# Design review of a minibinder for an Anaerofustis DUF4180 protein

The binder covered a mostly helical surface of the DUF4180 domain-containing protein from Anaerofustis, where leucine, isoleucine and phenylalanine side chains lay among polar residues and charged loops. All structures and outcomes described here came from computational prediction, with no measurement of affinity behind them.

Target sequence: MKIYNINKNNKDISVIESEDILINDVNSGLDFAMEVSNMTGINNIIVNKEAVDDVLFDLKNKILGELLQKYINYNIKFAVIGDFSKFKSKALNDFIYEINNGRDFFFVEDIDTAVEKMTSNL

Starting binder sequence: QTEEEIYAAFMLLFIEYAQEMRELNEELERYRSQGGGNREAIREVEEKKREVEREFSERLRALYEALASL

Folding the sequences together gives this model.
Amino acid sequence: MKIYNINKNNKDISVIESEDILINDVNSGLDFAMEVSNMTGINNIIVNKEAVDDVLFDLKNKILGELLQKYINYNIKFAVIGDFSKFKSKALNDFIYEINNGRDFFFVEDIDTAVEKMTSNL
Amino acid sequence: QTEEEIYAAFMLLFIEYAQEMRELNEELERYRSQGGGNREAIREVEEKKREVEREFSERLRALYEALASL
Repeated sequence: MKIYNINKNNKDISVIESEDILINDVNSGLDFAMEVSNMTGINNIIVNKEAVDDVLFDLKNKILGELLQKYINYNIKFAVIGDFSKFKSKALNDFIYEINNGRDFFFVEDIDTAVEKMTSNL
Repeated sequence: QTEEEIYAAFMLLFIEYAQEMRELNEELERYRSQGGGNREAIREVEEKKREVEREFSERLRALYEALASL
């Protein structure tokens, strides 16, 4: 697991890169964000998709929705960078498209896009 | 078809929740940036956040139950 910080437009972001799964349920996802926040003092978090179990991207598993609620509660902004094109569900793809137009959660292909969206002053 | 309707309801629920919580968090930040003397106002915003969270949790659970019944 590698952690480094970025500062852009007076916003700090913690970037986590892991070859191992760090998030596979609501509790591990919350523990992950709280640990990053405790270590860095930063609530704007980017992680690579390989660290996030694919189980989260099937809403029937009751994980992603509850996790994002908790992230909103703790004022955490969260981005996952990686290849989301393998998901063929129209419903999931529509969900990702709409949430990416918000201000809190971003599922995007590259770090530059994630940083840009997270450092928006809106 | 029905799955698509439930996912659309998830999207609407999250958009509504994120917007409402953002407004409350901005209000909270304004009170906290004014220095001391805003404890009661801060408490009222925090209580409203808990109410909004509770309502969201109930609606989220209902959507999960609807999805599981497919």

The 70-residue binder met this surface with two helices. Helix 1 ran from target L59 and K60, past F95 and I72, to R103 and D104, while helix 2 returned along target N73, Q69 and K62. Each variant was made from the incumbent, the best design up to that point, and compared with it.

Variant 1. Y17F removed a helix 1 hydroxyl that hydrogen-bonded to target N73, and F56Y added one to a helix 2 ring resting on target Q69. The ranking hardly moved, and the starting design was kept. The binder adopted another pose, in which neither residue held a steady contact, so the value of that hydrogen bond remained unclear.

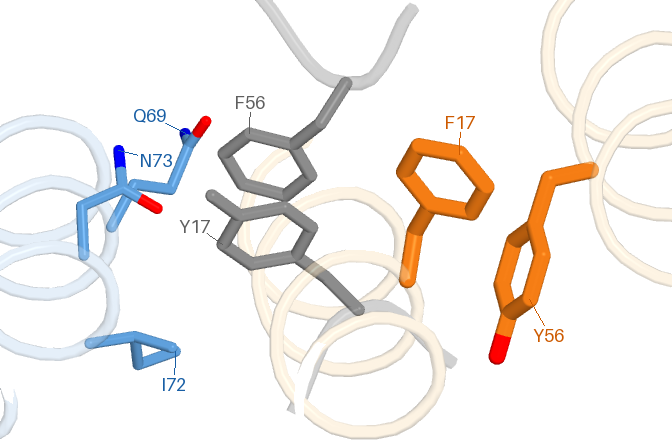
Y17F and F56Y near target Q69, I72 and N73, with old side chains in gray, new ones in orange and target residues in blue. Dashes in these pictures mark polar contacts in a single prediction; some don't hold up in repeat predictions, and the text doesn't count them.

Variant 2. E4K reversed a helix 1 charge that grazed target K90 and A91, while L67K replaced a helix 2 leucine lying against target K60. The calculation strongly disfavored the pair. No reliable pose emerged, leaving repulsion from the target lysines as only a plausible guess.

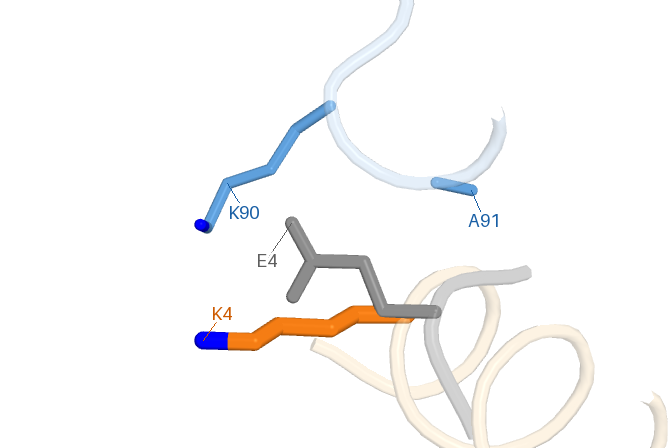
E4K with target K90 and A91.

Variant 3. E4F put an aromatic ring at the same peripheral position by target K90 and A91, and F56Y again altered the ring on target Q69. This variant ranked lower. The binder could not be placed with confidence, so there were no contacts to explain the loss.

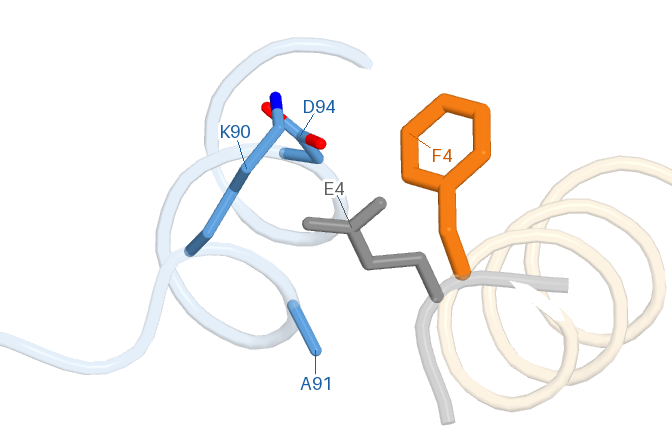
E4F with target K90, A91 and D94.

Variant 4. L60F and Y64L both fell in helix 2, where the leucine touched target E66 and the tyrosine met target K62 and hydrogen-bonded to the G65 backbone. Predicted binding was about the same, and neither substitution was retained. Both new residues lacked stable contacts in an altered pose.

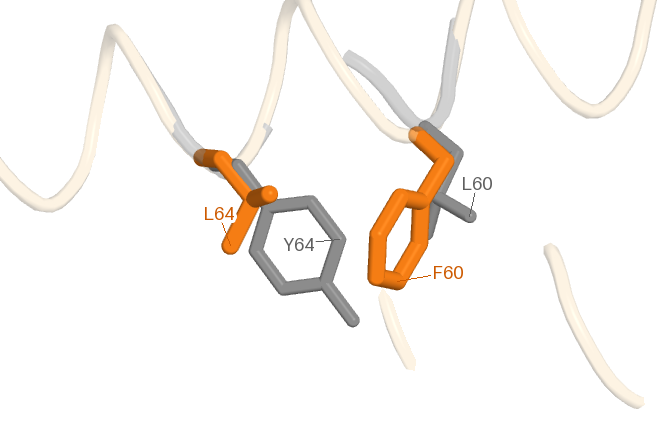
Y64L and L60F, with the old binder overlaid on the new pose and no target residue near enough to draw.

Variant 5. F14Y added a hydroxyl to the helix 1 ring against target G65, L68 and F95, and N25H replaced an asparagine that only brushed target I72 and N75. The result was level with the incumbent, which stayed. Binder Y14 kept the packing and hydrogen-bonded to the target G65 backbone, while binder H25 bonded to the backbone of target I72 and N73. The cost of taking polar groups out of water may have offset these bonds.

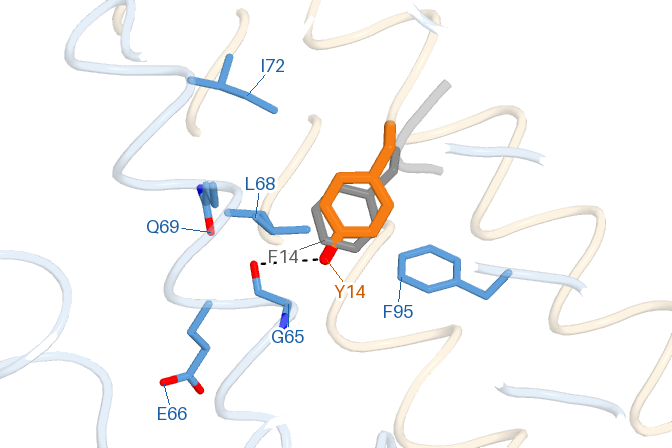
F14Y among target G65, L68, I72 and F95.

Variant 6. N25R lengthened the side chain at the edge of target I72 and N75, and E55A trimmed a helix 2 residue with no lasting target contact. The variant ranked higher and became the incumbent. Binder R25 hydrogen-bonded to the target I72 backbone and lay against N75, while binder A55 stayed out of the interface. Arginine's long reach to a backbone carbonyl was the likelier cause, although neither substitution was tested alone.

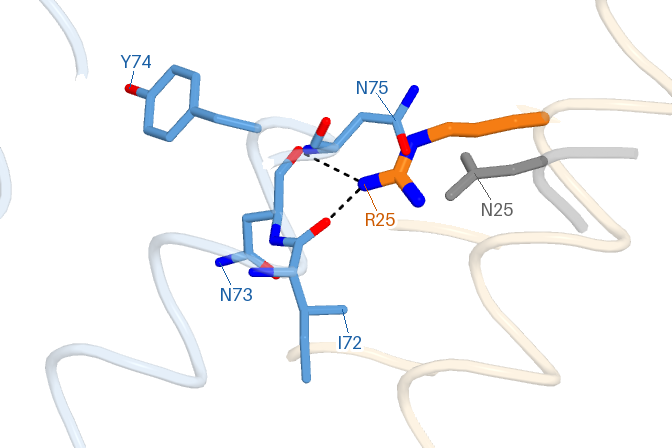
N25R beside target I72, N73, Y74 and N75.

Variant 7. F14L shrank the residue on target G65 and L68, and R22E reversed a helix 1 charge that lay along target R103 and formed a salt bridge with D104. The design was predicted to bind far more weakly. In a changed pose, binder L14 met target F95, E98 and I99, and binder E22 sat by target L59, S89 and the like-charged D58. Losing both the ring and the salt bridge probably undermined the original arrangement.

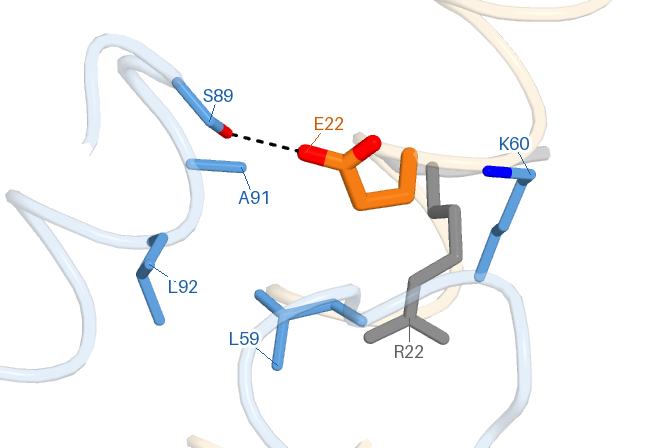
R22E with target L59, K60 and S89, the old binder overlaid on the new pose.

Variant 8. L60I and L67I changed helix 2 leucines, the first skimming target G65 and Q69 and the second resting on target L59 and K60. Together they ranked far lower. Binder I60 had no steady contact and I67 kept only target K60. Elsewhere, binder F14 gained target F95, but binder Y7 lost target L92 and binder E53 lost its bond to target N73. Isoleucine branches near the backbone and suits helices less well than leucine, which may have disturbed the fit.

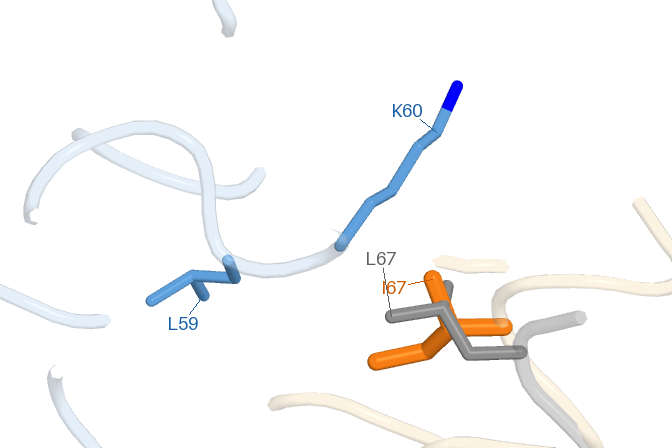
L67I beside target L59 and K60.

Variant 9. F14I replaced the ring on target G65 and L68, and E53F removed a helix 2 hydrogen bond to target N73. The calculation showed no clear preference, so the incumbent stood. The binder shifted, with its I14 on target Q69 and its F53 out of steady contact. These contacts did not explain why the ranking held.

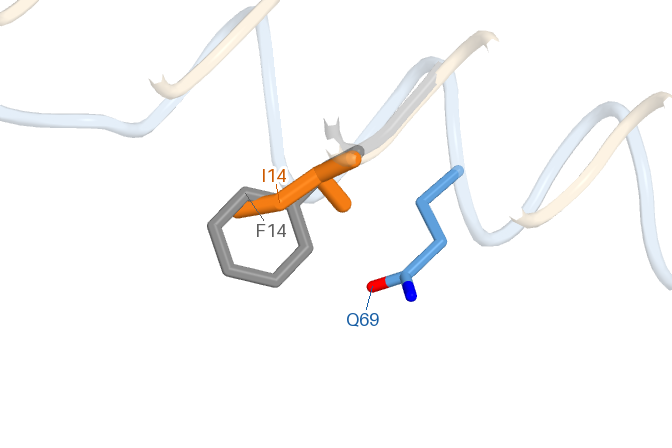
F14I with target Q69, the old binder overlaid on the new pose.

Variant 10. E4L removed a glutamate that, in the incumbent, formed a salt bridge with target K90. R25K replaced the arginine that engaged the target I72 backbone and N75. The pair was predicted to destabilize the complex greatly. Binder L4 merely grazed target A91 and D94, and binder K25 hydrogen-bonded to target N75 but not to I72. Either the lost salt bridge or the lost backbone bond could have been responsible.

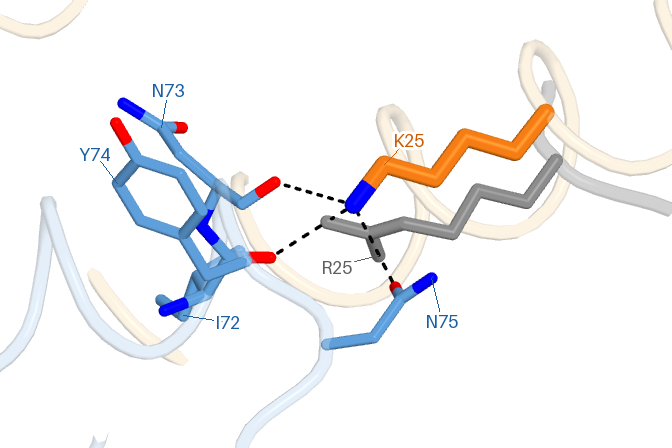
R25K beside target I72, N73, Y74 and N75.

Variant 11. R22K exchanged the arginine at target R103 and D104 for lysine, and L67E put an acid where leucine touched target L59 and K60. The calculation disfavored this variant. The pose changed, with binder K22 on target I72 and N75 and binder E67 scarcely reaching target K62. Lysine may have been a poor stand-in for arginine's flat guanidinium group, or the missing leucine packing may have mattered more.

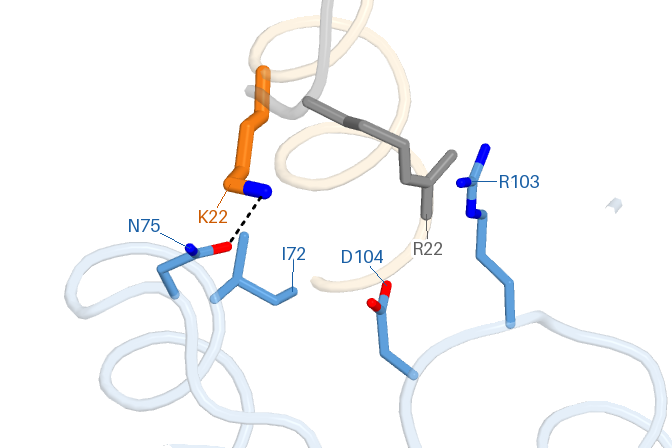
R22K with target I72, N75, R103 and D104.

Variant 12. Y17F and E53N altered residues that both hydrogen-bonded to target N73, the tyrosine also touching target I72. The design was predicted to bind much more tightly and became the incumbent. Binder F17 lay against target Q69 and I72, and binder N53 hydrogen-bonded to target Q69 and N73. Nearby, binder F10 gained target G65, binder F14 traded that contact for target I72, and binder Y64 lost its G65 bond. Because Y17F had brought no gain in variant 1, the benefit may have depended on pairing a nonpolar ring with a short amide able to both donate and accept hydrogen bonds.

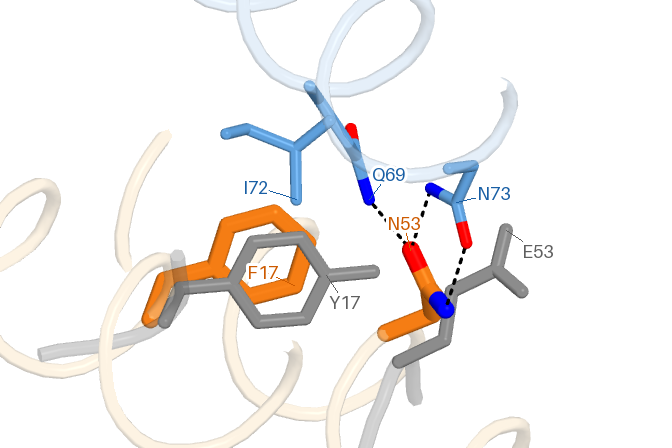
Y17F and E53N with target Q69, I72 and N73.

Variant 13. F10L reduced the helix 1 residue against target L59, G65 and F95, and F14K introduced a charge among target L68, I72, I99 and F105. The ranking fell steeply. In a different pose, binder L10 had no stable contact and binder K14 rested on target Q69. The hydrophobic patch probably could not accommodate a buried charge, and the smaller leucine may have added to the loss.

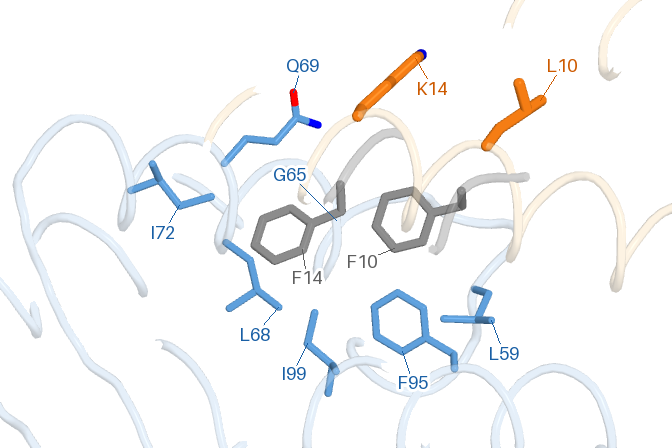
F14K and F10L with target L59, L68, I72, F95 and I99.

Variant 14. F17Y restored the hydroxyl on the ring against target Q69 and I72, and L67I reshaped the leucine on target L59 and K60. Weaker binding was predicted. Both residues kept their packing partners and binder Y17 regained its bond to target N73, while binder R25 came close to the like-charged target K77. That repulsion, or the isoleucine shared with variant 8, might have contributed, but the contacts gave no clear answer.

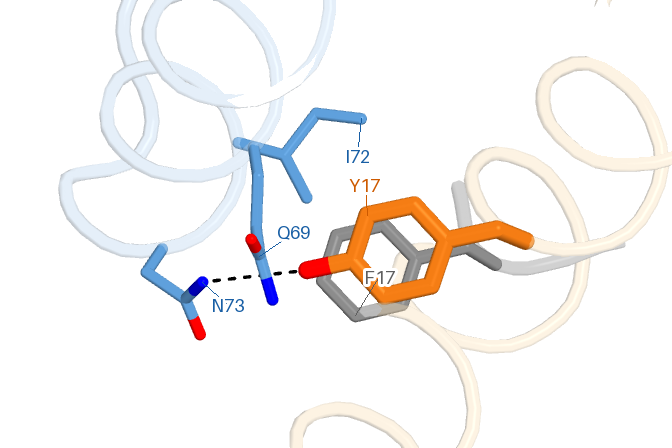
F17Y with target Q69, I72 and N73.

Variant 15. Y7L replaced a helix 1 tyrosine that touched target L59, A91 and L92 and hydrogen-bonded to the L59 backbone. R54Q neutralized a helix 2 residue outside the interface. The calculation favored the pair, and both were carried forward. Binder L7 kept target L59 and A91, while binder Q54 made no steady contact. Binder E3, M11 and F14 gained packing with target K60, D94 and F95, respectively, although helix 2 gave up some contacts. The smaller residue may have let helix 1 settle closer, but an indirect effect of R54Q could not be excluded.

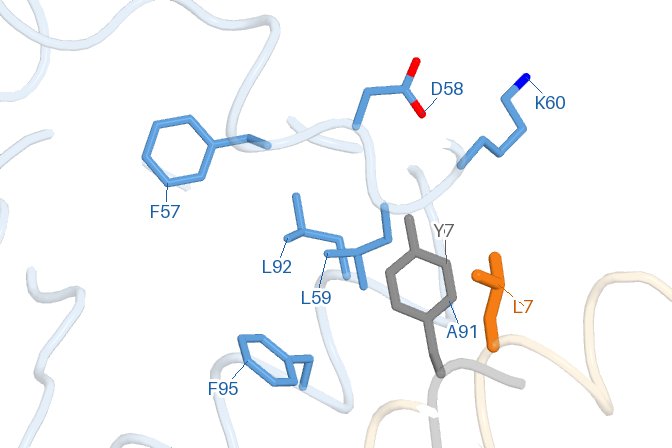
Y7L among target L59, A91, L92 and F95.

Variant 16. M11I changed the methionine lying across target D94, F95 and E98, and E26R reversed a helix 1 charge paired with target R103. This variant ranked far below the incumbent. Binder I11 kept the same neighbors, but binder R26 lost touch with the target. Binder I15 and Y64 also came away from target I99 and L59, respectively. The broken salt bridge was the more likely cause.

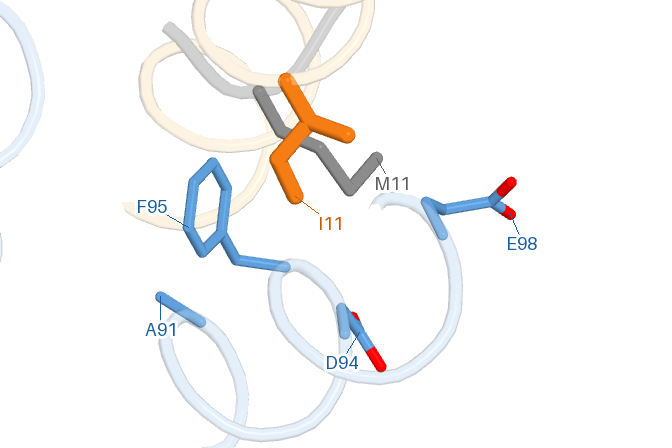
M11I with target A91, D94, F95 and E98.

Variant 17. L7V shortened the residue on target L59 and A91, and R25D replaced the arginine hydrogen-bonded to target N75 and the I72 backbone. A large destabilization of the complex was predicted. Binder V7 kept its partners and added target F95, whereas binder D25 had no lasting contact, and packing shifted along helix 1. Aspartate is short and cannot donate a side-chain hydrogen bond to a carbonyl, which suggested position 25 as the main problem.

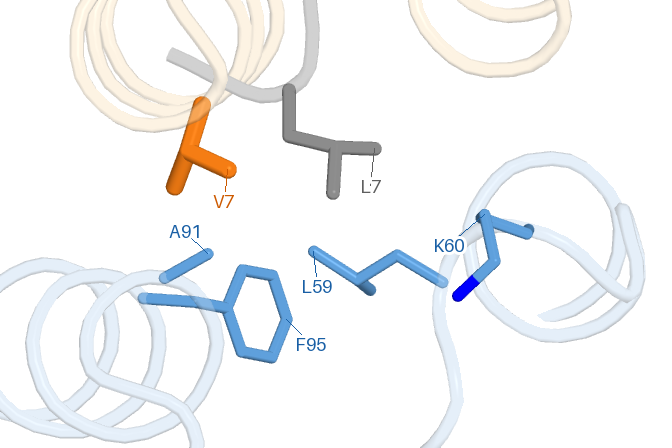
L7V with target L59, K60, A91 and F95.

Variant 18. M11I again replaced the methionine on target D94, F95 and E98, now alongside V45T at a helix 2 position with no steady target contact. The ranking was essentially unchanged, and the incumbent remained. Binder I11 kept those contacts and added target A91, while binder T45 stayed clear of the interface. This tolerance pointed to E26R as the damaging substitution in variant 16.

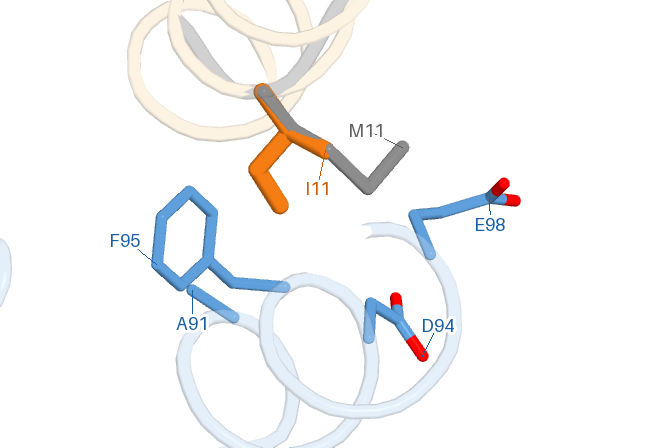
M11I beside target A91, D94, F95 and E98.

The best design overall was variant 15, which carried N25R and E55A, Y17F and E53N, and Y7L and R54Q. It ranked far higher than the starting binder, and its interface was predicted with confidence.

Final binder sequence: QTEEEILAAFMLLFIEFAQEMRELREELERYRSQGGGNREAIREVEEKKREVNQAFSERLRALYEALASL

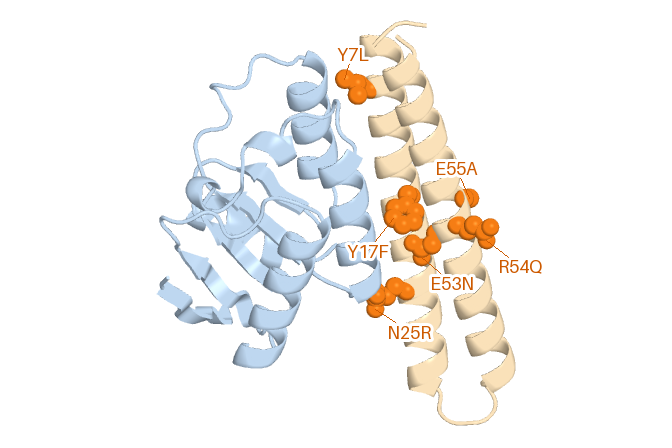
The final complex, with the target in pale blue, the binder in pale orange and side chains that differ from the start as orange spheres.

Since substitutions came in pairs, the preferences at single positions were inferences. The predictions favored a hydrophobic face on helix 1, with binder F10 and F14 covering target L59, L68, I72, F95 and I99, and binder F17 against target Q69 and I72. Leucine fitted binder position 7, and either methionine or isoleucine fitted position 11. Around this core, they favored a short amide at binder position 53 for target Q69 and N73, arginine at 25 for the target I72 backbone and N75, arginine at 22 for target D104, and glutamate at 26 for target R103. On helix 2, binder Y64 and L67 covered the target loop around K60.

The calculation disfavored variants that put a charge at binder position 14, reversed the charge at 22, 25 or 26, or exchanged R22 or R25 for lysine. Every variant that replaced binder E4 or L67 also ranked lower, even with isoleucine at 67, so the predictions favored leaving both in place.